The target was a TonB family protein from a Bacteroidales bacterium, possibly a single domain of it: MFKKGLVVIIVGLLFNCGKDTWAQKLDTNYKSMNYPTKQISASYKGGMGAMILFIDENLQLPKKRGLKATILINININEEGSITNINILSGINKEVDKAIIEVIQKMPKWNPATVNGVAIPSEQVIGYNISY

The starting design was an 84-residue helical minibinder: DDIKRRFRLRMQLMFQQYFQRALRRMSRRRRRRVIRFLDQMYQQFEQFLDENPPSENEEEDERIYEEGFNQHEDRIRRFFERQQ

Here is the predicted structure of the unmutated complex.
């Protein structure tokens, strides 16, 4: 008896499940709706100016007058705000590039990127002007 | 997405240009005020980018973003001129 009742319930659900208005409504709404998404980029704690000051105070380079260049660095930041990878995109020379990598490795945890309040891994490009 | 990344980098480098020129002559208290100002300006620029998502018209996107960048740079330049 119980096995027969279970089969009847399952068959009843199959007859009425397939063409719900909610499924059509979702499909239509997906094409026509503009869902707001709040994305916040990862940031150095204290902001851009604090990051620049940290690099300026911690970057130790030999005295070489007339060095003017821009270095571009990509960093990966996980959901906890930790830097997980540092990749030089546009370097200057081996000595300078190594020095700035070491400074970035000393940074405290960043604020991670978020999507609708949820932390996500992300990438950031840091540009730094060197003028000695 | 690519255009936003380019303008974020430009804004970052522009901040460095103004901040690094002034940094040598700042007290520790003044540095903190300048850092807060730059953070506020960067957050406003991020908000500007969010309010103006890229469209199908790349030339119009470039025009809009260039105007927004120039407006933010003008405010930053005037701030540093007053600090002089």
């Amino acid at each position: 008896m119980f096995k027969k009742g279970l089969v009847v319930i399952i068959v009843g659900l199959l007859f009425n499940c397939g063409k719900d208005t909610w499924a059509q409504k979702l499909d239509t709404n997906y094409k026509s709706m503009n869902y707001p998404t709040k994305q916040i980029s990862a940031s150095y704690k204290g902001g851009m100016g604090a990051m620049i000051l940290f690099i300026d105070e911690n970057l130790q380079l030999p005295k070489k007058r007339g060095l003017k260049a821009t270095i571009l660095i990509n960093i990966n930041i996980n959901e906890e705000g930790s830097i997980t990878n540092i990749n030089i995109l546009s370097g200057i020379n081996k000595e300078v590039d190594k020095a700035i990598i070491e400074v970035i490795q000393k940074m405290p945890k960043w604020n991670p990127a978020t999507v609708n309040g949820v932390a996500i891994p992300s990438e950031q490009v840091i540009g730094y002007n060197i003028s000695y | 997405d690519d255009i936003k990344r380019r303008f974020r980098l430009r804004m970052q480098l522009m901040f460095q240009q103004y901040f690094q020129r002034a940094l040598r002559r700042m007290s520790r208290r003044r540095r903190r005020r300048v850092i807060r100002f730059l953070d506020q300006m960067y957050q406003q620029f991020e908000q500007f980018l969010d309010e103006n998502p890229p469209s199908e018209n790349e030339e119009e996107d470039e025009r809009i973003y260039e105007e927004g960048f120039n407006q933010h740079e003008d405010r930053i330049r005037r701030f540093f001129e007053r600090q002089q």

The site on the target had two parts. A loop at Gly46 and Gly47 led into a helical stretch carrying Met48, Gly49, Ile52, Leu53, Asp56 and Glu57. Beside it lay a strand running from Gln124 to Asn129, with Thr70 and Leu72 on another strand. The binder's first helix spanned both parts, while its second met the loop and the helical stretch. All structures and outcomes described here were computed, and none was tested in the laboratory.

The first mutant had asparagine in place of Asp39 and glutamine in place of Glu46, both in the binder's second helix. It ranked lower than the starting design. Asp39 had rested against the target's Gly47, and Asn39 kept that contact while adding hydrogen bonds to the backbone of Gly46, Met48 and Gly49. Binder residue 46 only grazed the target's Ser41 in either form. Elsewhere, binder Gln12 lost a hydrogen bond to the target's Val125 backbone, and binder Gln16 gained one to Asn129. These mixed changes did not explain the loss, and the starting design remained the working design.

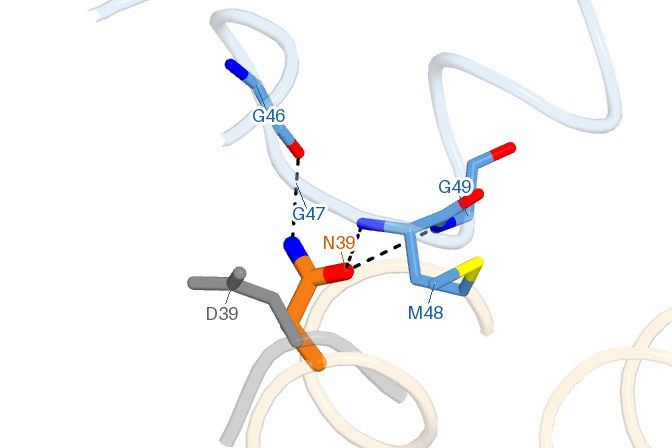
Asparagine in place of Asp39 beside target residues Gly46 to Gly49, with the old side chain gray, the new one orange and the target blue. In every panel, a dashed line is a polar contact in that particular model; the text follows the consensus of the predictions, so the two can differ.

Leucine in place of Phe15, in the first helix, was predicted to improve binding. The phenylalanine had packed against the target's Met48, whereas leucine only brushed Met48 and Ile52. Around it, binder Gln16 gained a hydrogen bond to the target's Asn129, Asp39 gained one to the Met48 backbone, and Arg31 met Leu53, although some packing on Gly49 and Ala50 was lost. A smaller hydrophobic side chain may have let its neighbors settle more closely. This mutant became the working design.

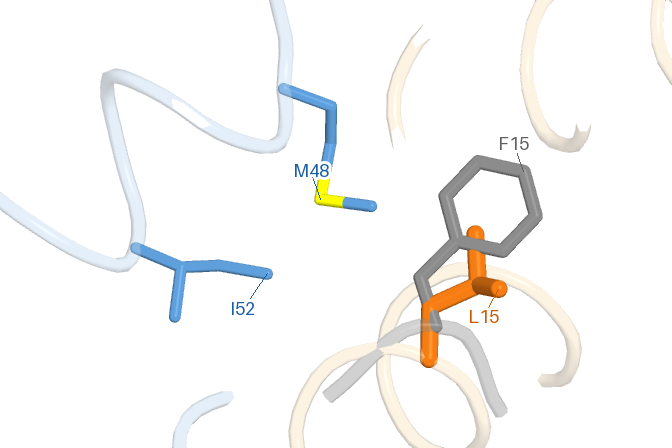
Leucine in place of Phe15, with the target's Met48 and Ile52.

Serine in place of Gln16, together with tryptophan in place of Gln20, gave a predicted loss. Ser16 preserved the hydrogen bonds to the target's Asn129 and still touched Tyr128, but it no longer reached Ile52. Trp20 gave up the glutamine's bond to the Asn129 backbone and engaged the target's Ser131 and Tyr132 instead. The salt bridge from binder Arg31 to target Glu57 also disappeared. Either replacement could have been responsible, and neither was kept.

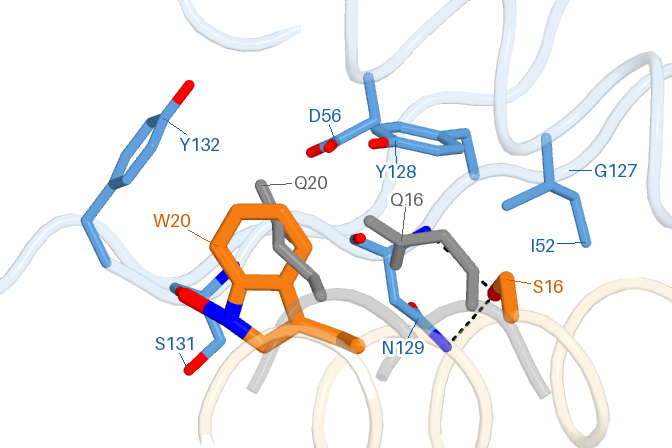
Serine in place of Gln16 and tryptophan in place of Gln20, near the target's Ile52, Asp56, Gly127 to Asn129, Ser131 and Tyr132.

With aspartate in place of Leu15, the design was predicted to bind worse. Asp15 lay against the target's Met48, but the binder shifted. Its Gln12 lost both its packing on Met48 and its hydrogen bond to the Gly127 backbone. A carboxylate is costly to bury against a nonpolar side chain, which may have driven the rearrangement.

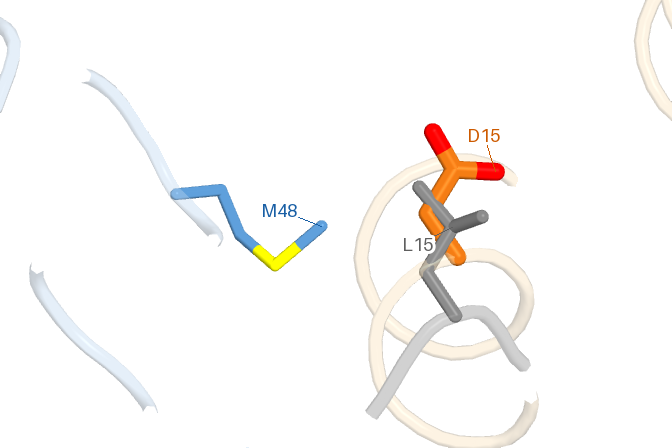
Aspartate in place of Leu15, next to the target's Met48.

Glycine in place of Leu15 came out far behind in the prediction. The mutant could not be placed reliably on the target, so there were no new contacts to inspect. Glycine offers no side chain to cover the target's Met48 and tends to destabilize helices, and either effect could have mattered. Taken together, the variants at position 15 suggested a preference for a medium-sized, helix-friendly hydrophobe.

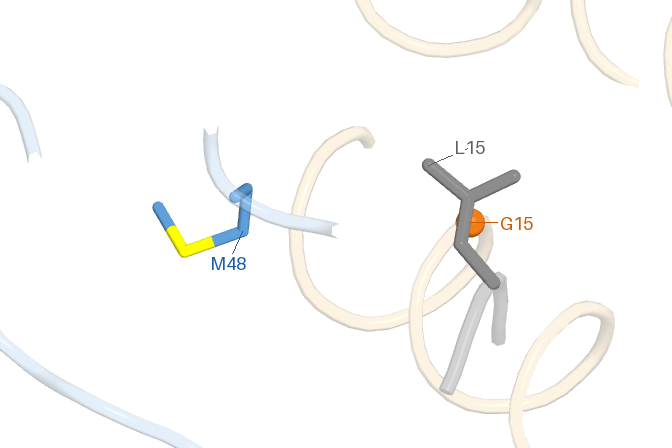
Glycine in place of Leu15, with the target's Met48.

A mutant with glutamine in place of Arg31 and arginine in place of Tyr42, both in the second helix, ranked lower. Arg31 had lain on the target's Leu53 and formed a salt bridge with Glu57. Gln31 lost the bridge and made only a faint contact with Leu53. Arg42 still packed on the target's Met48, though it brought a charge where an aromatic ring had been, and the binder moved on the site. The two effects could not be separated.

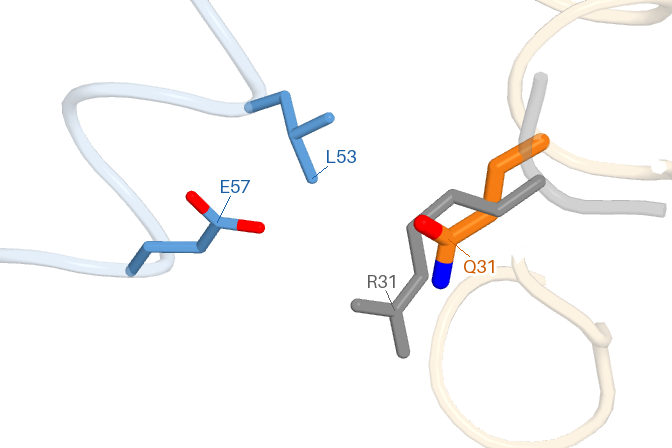
Glutamine in place of Arg31, with the target's Leu53 and Glu57.

Methionine in place of Leu9, in the first helix, was predicted to impair binding. It touched the same target residues as leucine, Leu72 and Val125, and the only contact lost was a distant hydrogen bond from binder Asp39 to the target's Met48 backbone. Methionine's greater flexibility may have been a cost, but the contacts gave no clear reason.

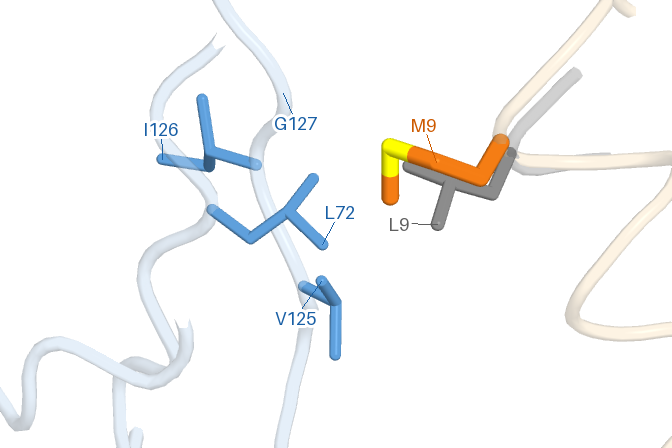
Methionine in place of Leu9, near the target's Leu72 and Val125 to Gly127.

Lysine in place of Arg31 left the prediction about level. Lys31 kept the packing on the target's Leu53 but not the salt bridge with Glu57, while binder Gln12 picked up a contact with the target's Met51. The bridge therefore seemed dispensable, at least with a long, positively charged side chain still lying across Leu53. The working design kept its arginine.

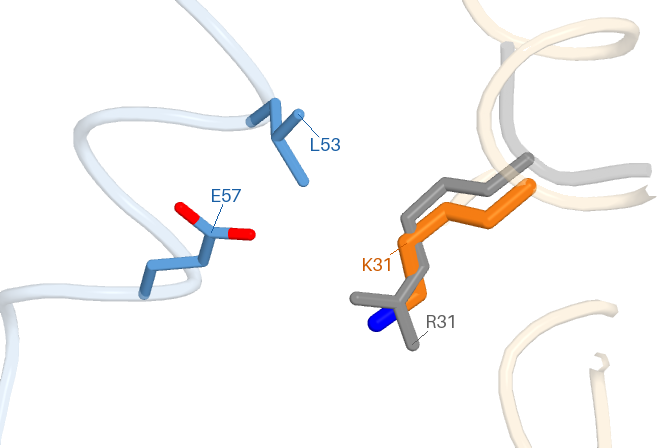
Lysine in place of Arg31, with the target's Leu53 and Glu57.

Tryptophan in place of Gln20, this time alone, produced a large predicted loss. The glutamine's hydrogen bond to the target's Asn129 backbone gave way to one with Gly127, and the ring packed against Ile52, Asp56, Tyr128 and Asn129. The binder shifted, gaining a salt bridge from its Arg5 to the target's Glu123. However, binder Leu9, Gln12 and Leu13 lost their respective contacts with target Leu72, Gly127 and Thr70. The bulky ring appeared to make its own contacts at the expense of the rest of the helix.

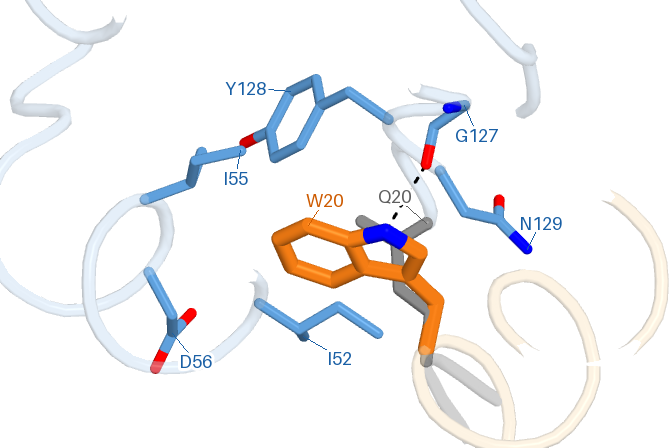
Tryptophan in place of Gln20, with the old binder overlaid on the new pose, near the target's Ile52, Ile55, Asp56 and Gly127 to Asn129.

Isoleucine in place of Leu9, combined with glutamine in place of Glu46, came out ahead in the prediction. Ile9 stayed on the target's Val125 but no longer touched Leu72. Glu46 had made no consistent contact in the working design, and Gln46 merely skimmed the target's Ser41. The contacts did not account for the gain, and neither replacement could be credited alone. Both were carried into the working design.

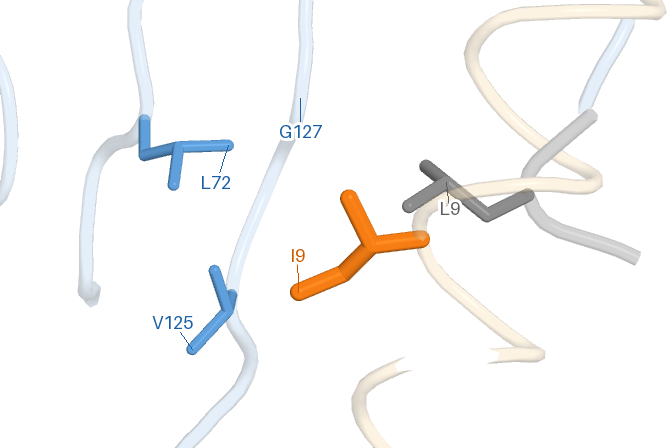
Isoleucine in place of Leu9, near the target's Leu72, Val125 and Gly127.

The next mutant carried glutamine in place of Arg8 and glutamate in place of Phe19, both in the first helix, and it ranked far lower. No dependable bound structure emerged. Arg8 had had no regular partner on the target, whereas Phe19 had covered the target's Ile52 and Leu53. That made the charge at position 19 the likelier cause, although this pair alone could not establish it.

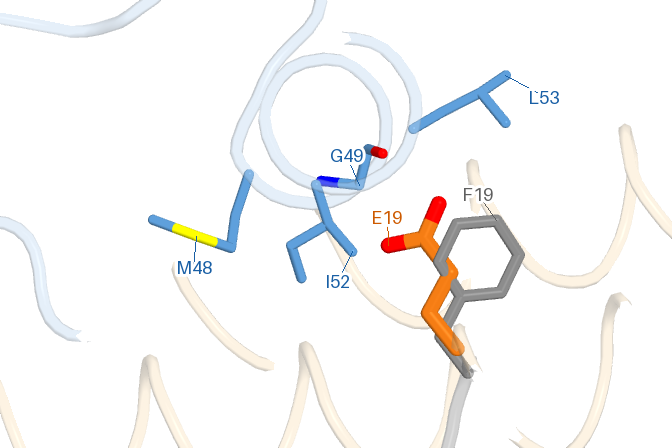
Glutamate in place of Phe19, overlaid on the earlier design's pose, with the target's Met48, Gly49, Ile52 and Leu53.

Serine in place of Gln12 with threonine in place of Leu13 was predicted to bind far worse. The position of the binder became uncertain. Gln12 had packed on the target's Met48 and hydrogen-bonded to the backbone of Val125 and Gly127, while Leu13 had covered Thr70, Gly127 and Tyr128. The shorter side chains probably could not reach these partners, and both are also less suited to a helix.

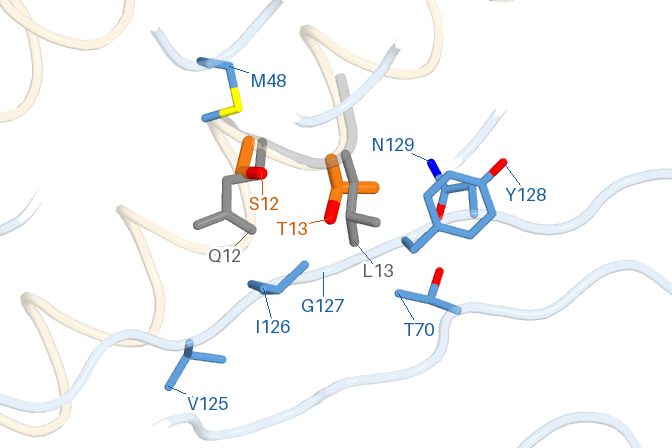
Serine in place of Gln12 and threonine in place of Leu13, near the target's Met48, Thr70 and Val125 to Asn129.

Valine in place of Gln12 brought a large predicted loss by itself. Once more, no credible complex was obtained. The edge of a strand offers backbone groups that a glutamine amide can pair with, as Gln12 had at the target's Val125 and Gly127. Valine cannot make such bonds, and like serine it is short, so this position seemed to need both reach and a polar tip.

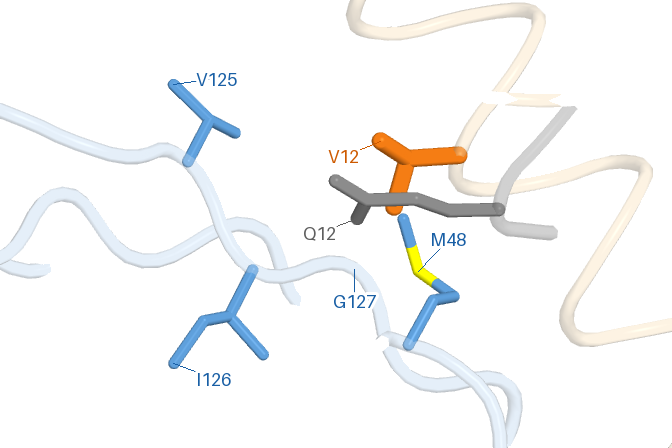
Valine in place of Gln12, with the target's Met48 and Val125 to Gly127.

Glutamate in place of Phe19, with Arg8 left intact, was predicted to impair binding severely. This mutant also lacked a well-defined position on the target. Replacing Phe19 was thus enough to cause a loss like that of the earlier pair. The target's Ile52 and Leu53 presumably needed a nonpolar cover, and nearby Asp56 and Glu57 may have made an acidic side chain less welcome still.

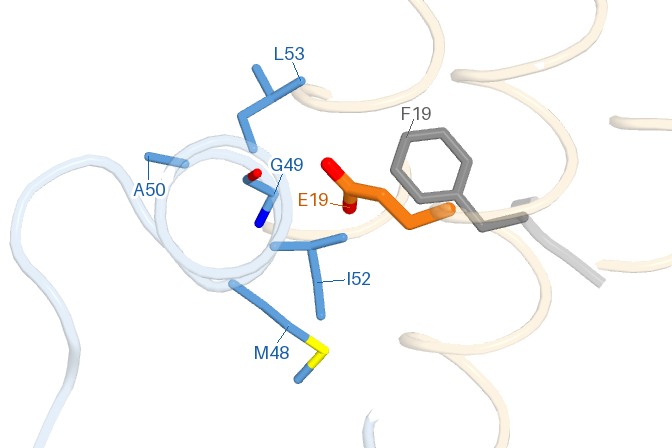
Glutamate in place of Phe19, near the target's Met48 to Ala50, Ile52 and Leu53.

Asparagine in place of Asp39, now as a single replacement, gave a predicted gain. Asp39 had only rested on the target's Gly47, while Asn39 also hydrogen-bonded to the backbone of Gly46, Met48 and Gly49. An amide can both donate and accept hydrogen bonds, which may suit this exposed backbone where the loop turns into a helix. Binder Arg8 also took over from Gln12 in bonding to the target's Val125 backbone. Asn39 had made the same contacts in the first mutant, which also carried Gln46 yet ranked lower, so its benefit apparently depended on Leu15, Ile9 or both. It joined the working design.

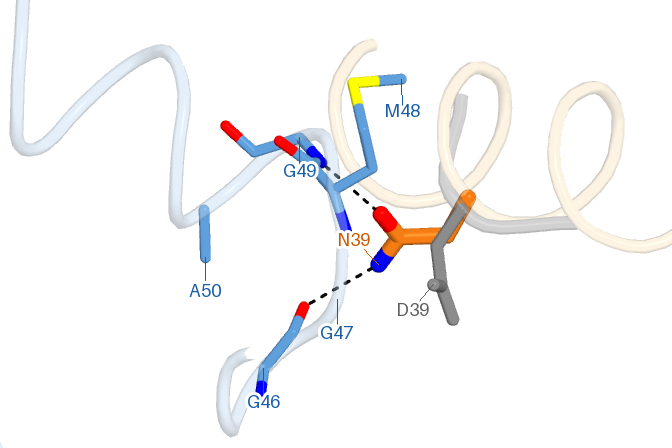
Asparagine in place of Asp39, with target residues Gly46 to Ala50.

Glutamate in place of Phe19, made in this updated working design, ranked far lower. The ring's packing on the target's Ile52 and Leu53 was again removed, and the binder could not be positioned with any certainty. The added hydrogen bonds from binder Asn39 evidently did not compensate.

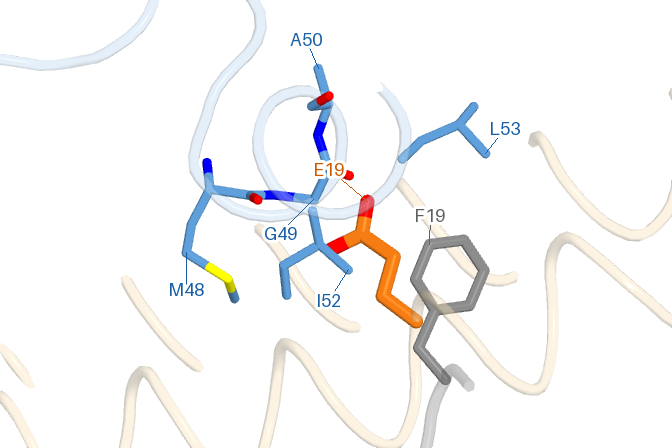
Glutamate in place of Phe19, superposed on the earlier design's pose, with the target's Met48 to Ala50, Ile52 and Leu53.

Glutamate in place of Arg78, in the third helix, made essentially no difference to the prediction. Neither side chain had a lasting contact with the target, which probably explains why the charge reversal was tolerated. The replacement was not kept.

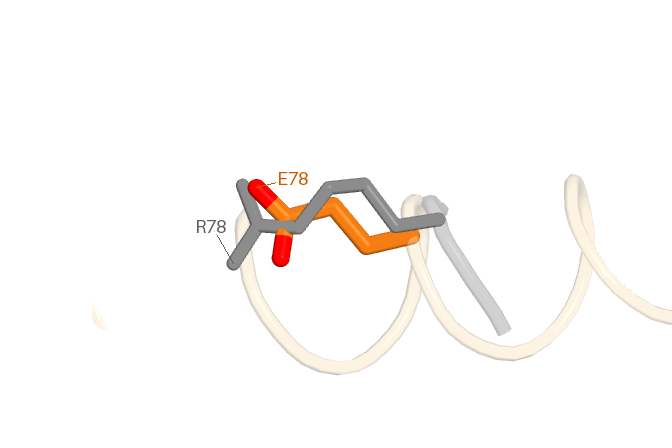
Glutamate in place of Arg78, with no target residue near enough to be drawn.

The best design overall carried isoleucine in place of Leu9, leucine in place of Phe15, asparagine in place of Asp39 and glutamine in place of Glu46. It was predicted to bind far better than the starting design, with a confidently modelled interface. Its sequence was: DDIKRRFRIRMQLMLQQYFQRALRRMSRRRRRRVIRFLNQMYQQFQQFLDENPPSENEEEDERIYEEGFNQHEDRIRRFFERQQ

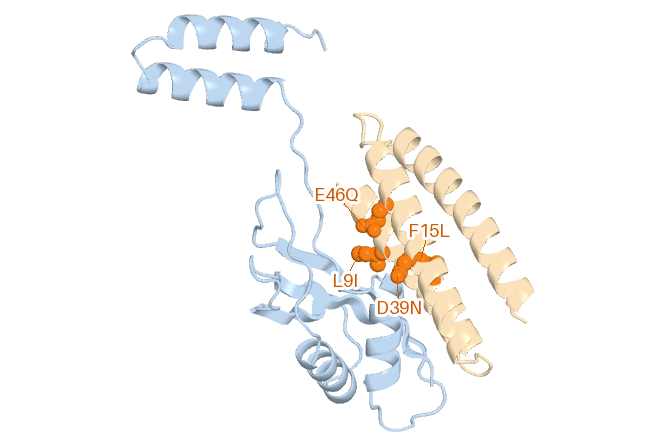
The final complex, with the target pale blue, the binder pale orange and the side chains that differ from the start as orange spheres.

The predictions favored a binder that covered the target's helical stretch with nonpolar side chains and met its exposed backbone with amides. Binder Phe19 on target Ile52 and Leu53 was central to that cover, and a medium-sized hydrophobe, Leu15, suited Met48. Along the target's strand, the binder's Gln12 was favored for its reach to the Gly127 backbone, and Gln20 was preferred to a bulky ring. Binder Gln16 at Asn129, Leu13 on Thr70 and Tyr128, and Tyr42 on Met48 also belonged to the interface, though they were only changed in pairs. Leucine or isoleucine served at binder position 9, arginine or lysine at 31, and asparagine at 39 once positions 9 and 15 had changed.

The predictions disfavored acidic residues at binder positions 15 and 19, glycine at 15, short side chains at 12, methionine at 9 and tryptophan at 20. They rewarded a steady fit of the whole first helix more than extra contacts from any one side chain.